# Shaping a nanobody against a Fusobacterium exonuclease

A tyrosine flanked by lysines sits in a surface loop of the target, an exonuclease from Fusobacterium, and the binder, a 123-residue nanobody, gathers several side chains around its ring. All structures and outcomes here come from computer prediction, and real binding may differ.

Target sequence, possibly one domain of the protein: MKILYLDTETTGLTYRSTIIQLAAIVEIDGEIKETINLYCAPFPDSDISEEALSITKFTREEIFQFDSPQVVCQTFTQILGKYVDKYNKNDKFIVIGHNVKFDLDMLRNWAYRCNERFIASYIDFKNEFDTLAFTKCLKILGRLPQTENNKLETLCQAFQIPLENAHNALADTIAAKDLYHYLQNK

Starting nanobody: QVQLVESGGGLVQAGGSLRLSCTASGRTSGIKDMAWFRQAPGKERDRVSAIDWDTGTTWYHDSVKGRFTISRDNAKNTVYLQMNSLKPEDTAVYYCAAVAEDEDDPPDVDVYWGQGTQVTVSS

Here is the predicted structure of the unmutated complex.
Amino acid sequence: MKILYLDTETTGLTYRSTIIQLAAIVEIDGEIKETINLYCAPFPDSDISEEALSITKFTREEIFQFDSPQVVCQTFTQILGKYVDKYNKNDKFIVIGHNVKFDLDMLRNWAYRCNERFIASYIDFKNEFDTLAFTKCLKILGRLPQTENNKLETLCQAFQIPLENAHNALADTIAAKDLYHYLQNK
Amino acid sequence: QVQLVESGGGLVQAGGSLRLSCTASGRTSGIKDMAWFRQAPGKERDRVSAIDWDTGTTWYHDSVKGRFTISRDNAKNTVYLQMNSLKPEDTAVYYCAAVAEDEDDPPDVDVYWGQGTQVTVSS
């Protein structure tokens, strides 16, 4: 099974927002193969929320010094192409993350704006595994204790999963991977 | 849908050359790349060469590097495989494949295959 653990930091929450950090972990048949941590400049016409930047601790000046979205997208898809046969329609990564549909929607739009219209050759955008949704299910079934909320940071603290730099996409990706493994044993 | 038709196969002596053609028809506007595959009797289908439809970037299997050249004619929706210095080991059915955007379900892609053309290299 080919798993891609995924998290992004973005300039906001709308369709005009964009990715500024793209983090992922490649796992093939239970073995970690590669860690991805890419920084991306906004498109010239992207909306940039100052609230979003303050949460991520990036400055406006920093994000415009990152590599262009096109370069970052090409790098990302080249890495995925090392593990996936794009001539097999069923050979795709299953994506895992916390509230991960947001990240998948952002990733798909970002790739399209980069003129990468075939990212669905590598990633299954229809069958994601969301640790937020799974946590909710396990709590309803009585298999997990209640917590203050279902935010990744709260769950990591409650279940003693390390998260040293919350709101950094790589740190959050690692934590979501560890949360996934914790939850699947419940 | 996309249809792919291969041509140009045949019988050739070792050291000879052949040029394969694959013409795409139908809904060709969404094609991302095209590739040549081959399948020898009793073996799995292997990728031989590929070309990115937008950039023209090419890829070659190590066993054919320096001998085979993939190219594209945009006006004709056609890709070519020029096969030089042919060896008996190149004997196979050669298939054209294309990856294309699914216009009815844009998150998804489709993969299309031709019927194949026989290449036989005699010693």

Numbering runs sequentially along each chain and follows no antibody scheme. That tyrosine is the target's Y87. Each trial is compared with the parent, the best design up to that point.

## D to N at position 33

The binder's D33, in CDR1, forms a salt bridge with target K86 and lies against target Y87, to which it also hydrogen-bonds. What happens if it becomes asparagine?

Result: The mutation is predicted to impair binding severely, and the parent stays. The variant cannot be placed on the target with confidence, so its contacts are unknown. Asparagine keeps the shape but loses the charge and alters the hydrogen bonding, which suggests that the carboxylate matters here.

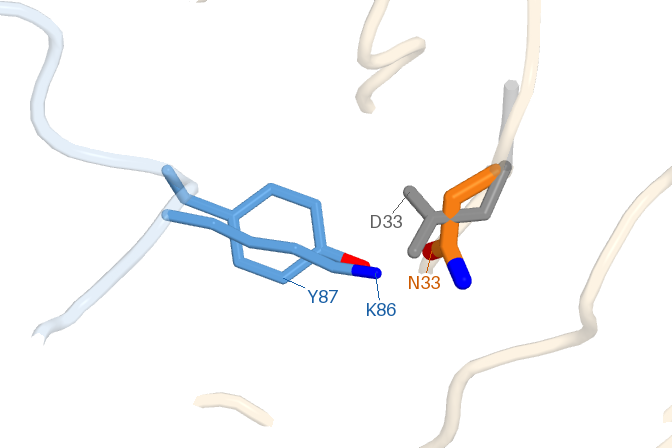
D to N at position 33, overlaid on the parent's pose near target K86 and Y87, with the old side chain gray, the new one orange and target residues blue. These views use one predicted model apiece and draw its polar contacts as dashes; the text counts only contacts that most of the models share.

## V to L at position 99

In CDR3, the binder's V99 rests against target K86 and Y87. How does the longer leucine fare?

Result: Leucine is predicted to improve binding, and it is carried forward. It keeps both contacts and also reaches target F118, probably filling nonpolar space between the aromatic rings. Nearby, binder K32 loses its salt bridge with target E116 and now sits close to target R117.

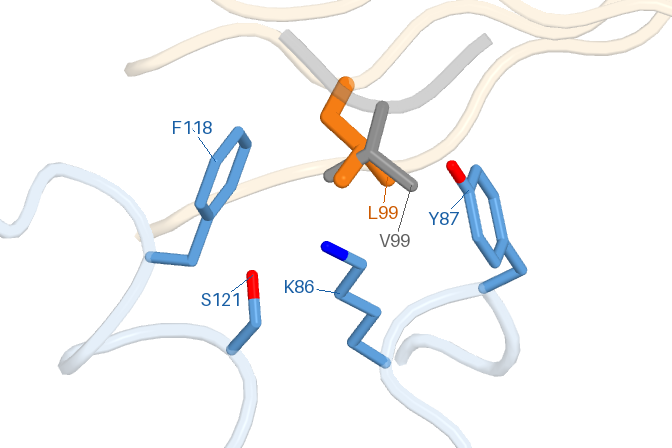
V to L at position 99, with target K86, Y87, F118 and S121.

## K to L at position 32

The binder's K32, in CDR1, touches target F118 and R117, placing its positive charge near the arginine's. What does leucine do here?

Result: This change is predicted to boost binding and joins the parent. L32 touches the same two residues, so the likely benefit is keeping the nonpolar contact while removing the repulsion.

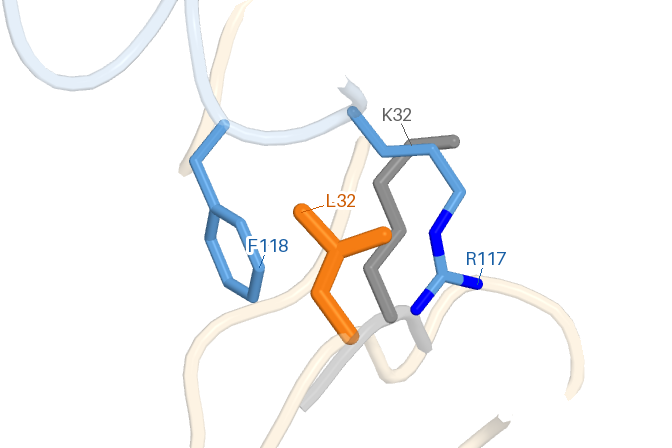
K to L at position 32, beside target R117 and F118.

## D to Y at position 108

The binder's D108, in CDR3, makes a salt bridge with target K92. What comes of exchanging it for tyrosine?

Result: The exchange is predicted to diminish binding and is dropped. Y108 lies against target A120 and K126, but the bridge to K92 is gone, and K126 switches its salt bridge from binder D104 to D105. In this version of the loop, the ring's contacts apparently do not repay those losses.

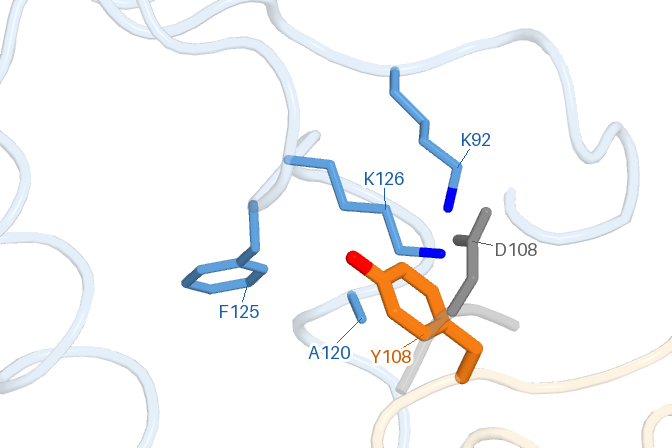
D to Y at position 108, with target K92, A120, F125 and K126.

## D to Y at position 108 and D to Q at position 110

Binder D108 pairs with target K92, while binder D110, also in CDR3, only grazes target K89. What if they become tyrosine and glutamine?

Result: The pair is predicted to impair binding sharply, so the parent stands. Y108 meets target A120 and K126 and hydrogen-bonds to the backbone of target F125, while Q110 finds no steady partner. The drop exceeds that for tyrosine alone, suggesting that D110's charge helps near these lysines despite its light contact.

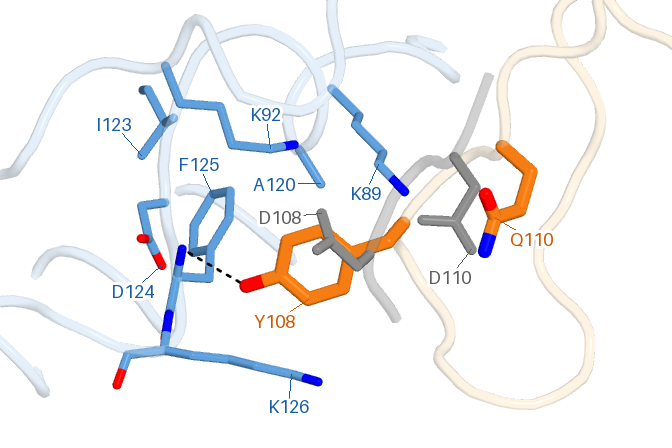
D to Y at position 108 and D to Q at position 110, with target residues including K89, K92, F125 and K126.

## A to V at position 97 and D to S at position 102

These binder CDR3 residues sit at the fringe of the interface, A97 brushing target Y87 and D102 brushing target K126. How do valine and serine compare?

Result: Together they are predicted to improve binding, and both are kept. V97 still touches Y87 only lightly, and S102 has no lasting target contact. The contacts do not explain the gain, and neither mutation can be credited alone.

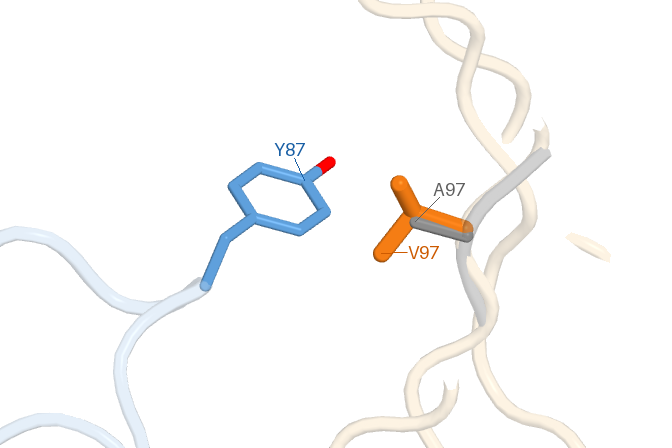
A to V at position 97, next to target Y87.

## L to I at position 32 and A to V at position 50

Binder L32 lies against target R117 and F118, and binder A50, in CDR2, just reaches target Y87. What is the effect of isoleucine and valine?

Result: The combination is predicted to diminish binding and is set aside. Both positions keep their contacts, and salt bridges even appear from binder R47 to target D85 and from binder E101 to target R117. The contacts leave the decline unexplained, and either mutation could be responsible.

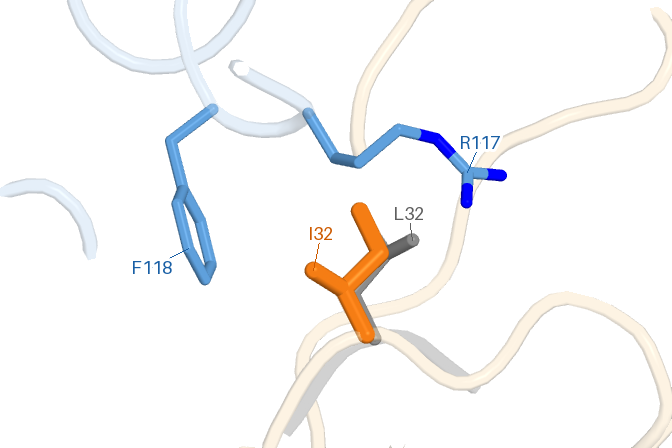
L to I at position 32, beside target R117 and F118.

## D to Y at position 108, alongside V97 and S102

In the current parent, binder D108 forms salt bridges with both target K89 and K92. How does tyrosine do in this setting?

Result: Once more it is predicted to impair binding, and D108 stays. The ring contacts target A120 and K126, with a hydrogen bond to the backbone of target F125. Both bridges are lost, as is binder D104's hold on K126, and with the loop as it is, these probably outweigh the new contacts.

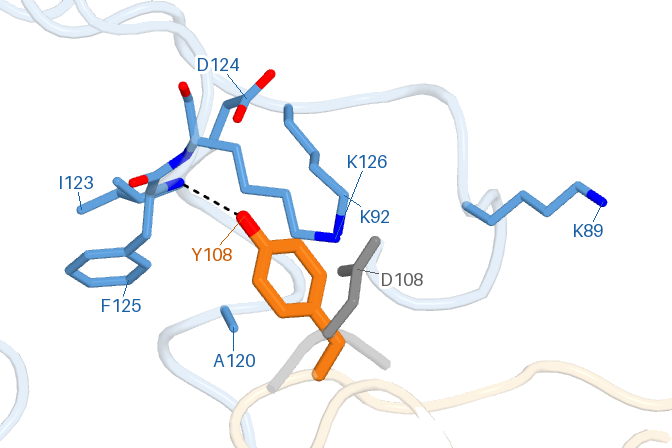
D to Y at position 108, with target residues including K89, K92, A120, F125 and K126.

## L to E at position 99 and V to I at position 111

Within the binder's CDR3, L99 touches target K86, Y87 and F118, and V111 touches target Y87 and K89. What follows from glutamate and isoleucine?

Result: These mutations are predicted to diminish binding, and neither is kept. E99 gains a salt bridge with K86 and a hydrogen bond to target S121, and still touches F118, but leaves Y87. I111 keeps valine's contacts. Putting a charge between aromatic rings may be costly, though the isoleucine could share the blame.

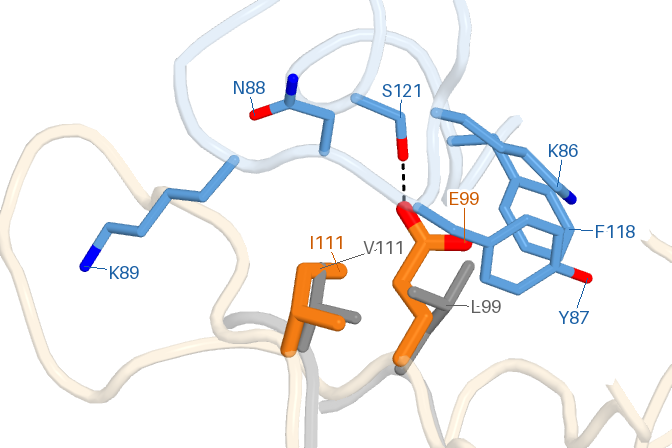
L to E at position 99 and V to I at position 111, with target residues including K86, Y87, K89, F118 and S121.

## L to M at position 32 and A to S at position 50

Binder L32 rests on target R117 and F118, while binder A50 skims target Y87. What do methionine and serine bring?

Result: Binding is predicted to stay about the same, and the parent is retained. M32 and S50 reproduce the old contacts, so methionine seems a workable stand-in for leucine in this pairing. Binder D33 loses its salt bridge with target K86, hinting that this bridge is not the whole of its contribution.

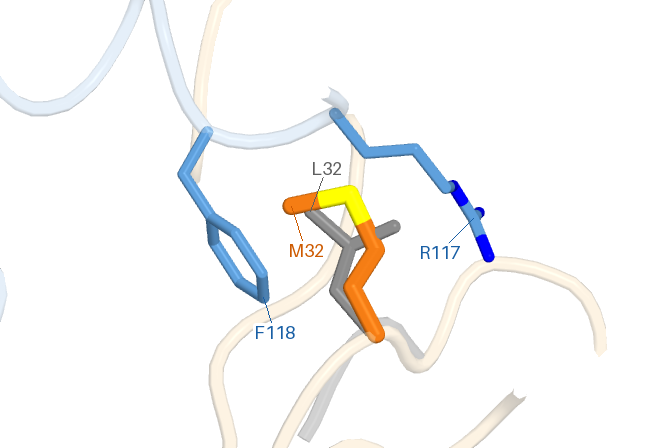
L to M at position 32, beside target R117 and F118.

## L to Y at position 32 and D to N at position 108

Binder L32 contacts target R117 and F118, and binder D108 bridges to target K89 and K92. What happens with tyrosine at 32 and asparagine at 108?

Result: The double mutation is predicted to impair binding greatly and is discarded. Y32 keeps F118 and hydrogen-bonds to target S121, but binder D33 and L99 both lose contact with F118. N108 only brushes target K92, A120 and K126. Crowding around F118 and the missing salt bridges may both contribute.

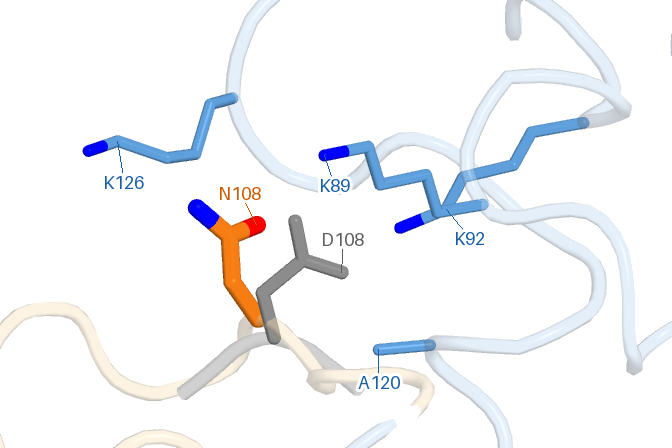
D to N at position 108, with target K89, K92, A120 and K126.

## D to I at position 108 and D to H at position 110

Both binder aspartates form salt bridges, D108 with target K89 and K92, and D110 with K89. How does the design respond to isoleucine and histidine?

Result: They are predicted to diminish binding steeply, leaving the parent in place. I108 touches only target K126, and H110 makes no consistent contact. Removing both negative charges probably leaves the lysines without partners, for little nonpolar contact in return.

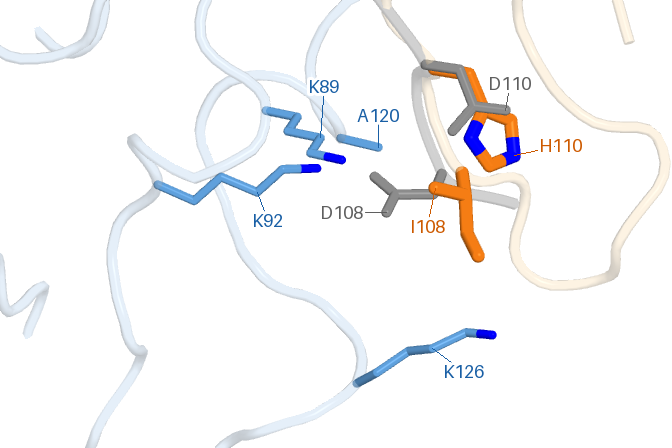
D to I at position 108 and D to H at position 110, with target K89, K92, A120 and K126.

## L to Y at position 99

Binder L99 sits among target K86, Y87 and F118. What does an aromatic ring do there?

Result: Tyrosine is predicted to impair binding, so leucine remains. Y99 touches both target rings and hydrogen-bonds to Y87's backbone, but binder A35, F37 and V111 all lose contact with Y87. The larger side chain seems to disturb the pocket that holds the target's tyrosine.

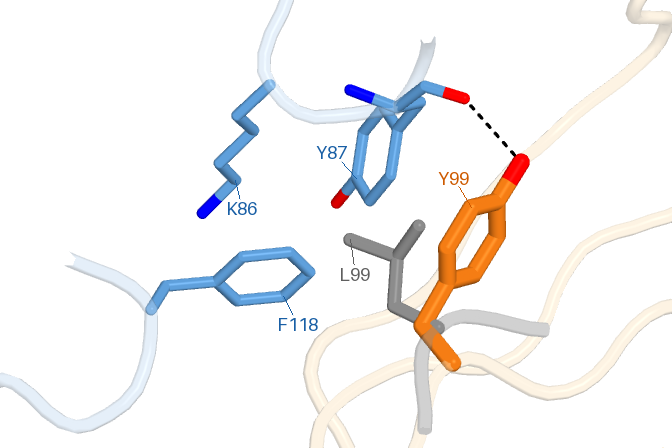
L to Y at position 99, with target K86, Y87 and F118.

## P to F at position 107

The binder's P107, in CDR3, makes only glancing contact with target A120. What changes with phenylalanine?

Result: The mutation is predicted to leave binding essentially unchanged and is not adopted. F107 spreads across target R108, I119, A120 and F125, and binder D105 gains a salt bridge with target R108. However, binder D104 lets go of target K126 and binder P106 of target R108, so gains and losses may cancel.

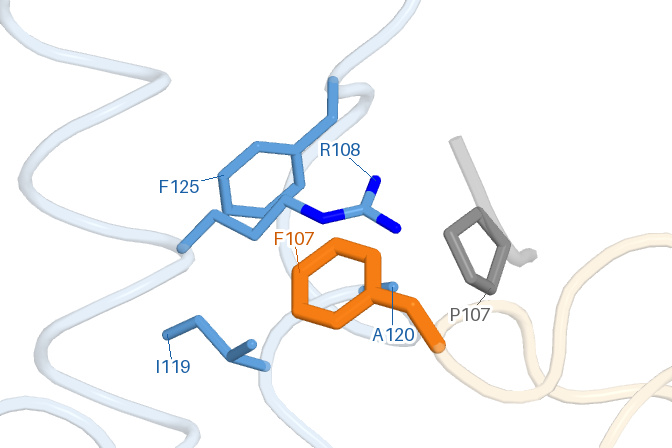
P to F at position 107, with target R108, I119, A120 and F125.

## P to F at position 107 and D to Y at position 108

Binder P107 grazes target A120, and binder D108 pairs with target K89 and K92. What happens when phenylalanine and tyrosine arrive together?

Result: The pair is predicted to boost binding and becomes the parent. F107 covers target R108, I119, A120 and F125, while Y108 lies against target A120, F125 and K126. Salt bridges form from binder D105 to target R108 and from binder R47 to target D85, though those of binder D33 and D104 lapse.

On the same parent, F107 alone is neutral and Y108 alone is unfavorable, so the gain depends on having both. Each alone already costs binder D104 its hold on target K126. Together they may pay that price only once, while forming a continuous aromatic surface over target A120 and F125.

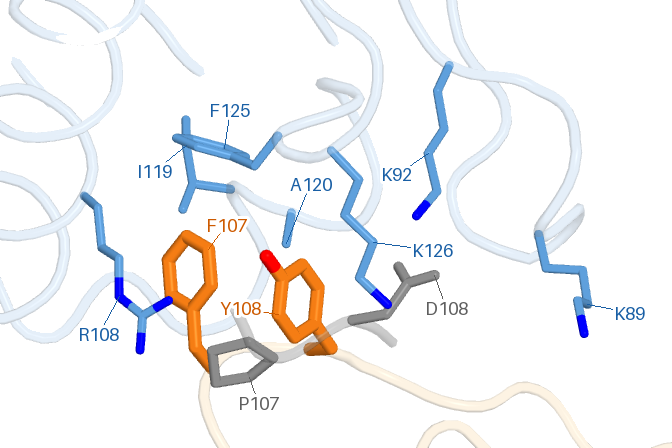
P to F at position 107 and D to Y at position 108, with target residues including R108, A120, F125 and K126.

## Y to R at position 108 and V to I at position 111

Binder Y108 lies on target A120, F125 and K126, and binder V111 on target Y87 and K89. How do arginine and isoleucine fare?

Result: These mutations are predicted to impair binding heavily and are not kept. The binder's new arginine finds no stable contact, while I111 keeps valine's partners. Losing the ring and bringing a positive charge near the target's lysines is a plausible cause, although isoleucine's share is not isolated.

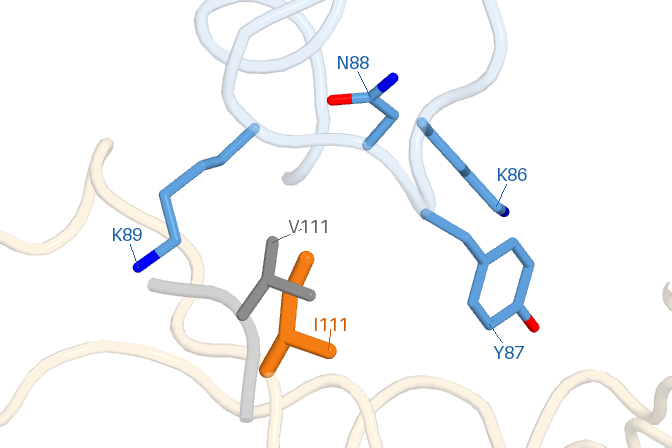
V to I at position 111, with target K86, Y87, N88 and K89.

## The final design

The best design carries K to L at position 32, A to V at 97, V to L at 99, D to S at 102, P to F at 107 and D to Y at 108. It is predicted to bind far better than the starting nanobody, and its modelled interface is confident.

Final sequence: QVQLVESGGGLVQAGGSLRLSCTASGRTSGILDMAWFRQAPGKERDRVSAIDWDTGTTWYHDSVKGRFTISRDNAKNTVYLQMNSLKPEDTAVYYCVALAESEDDPFYVDVYWGQGTQVTVSS

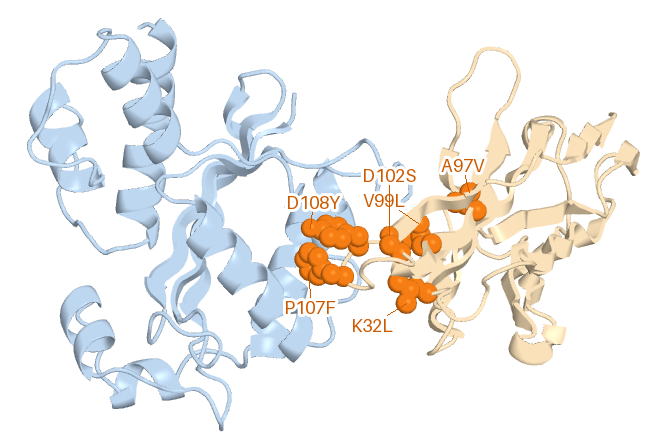
The whole final complex, with the target pale blue, the binder pale orange and side chains that differ from the start as orange spheres.

## What does this target want from a binder?

The predictions favor a close-fitting pocket for target Y87, lined by binder D33, A35, F37, R47, V97, L99 and V111. They favor aspartate at binder position 33, which hydrogen-bonds to that tyrosine, and leucine at 99, which also reaches target F118. At binder position 32, facing target R117 and F118, they favor an uncharged, medium-sized side chain such as leucine.

The second anchor is the target patch around A120 and F125, where the predictions favor binder F107 and Y108 as a pair. Without F107, aspartate is the preferred residue tried at 108. Acidic binder residues suit the positively charged rim, with D105 facing target R108 and D110 near target K89.

The predictions argue against asparagine at 33, lysine at 32 and a bulky ring at 99. Less certainly, since these come in paired mutations, they disfavor glutamate at 99, tyrosine at 32, arginine at 108, isoleucine at 111 and removing the charge at 110.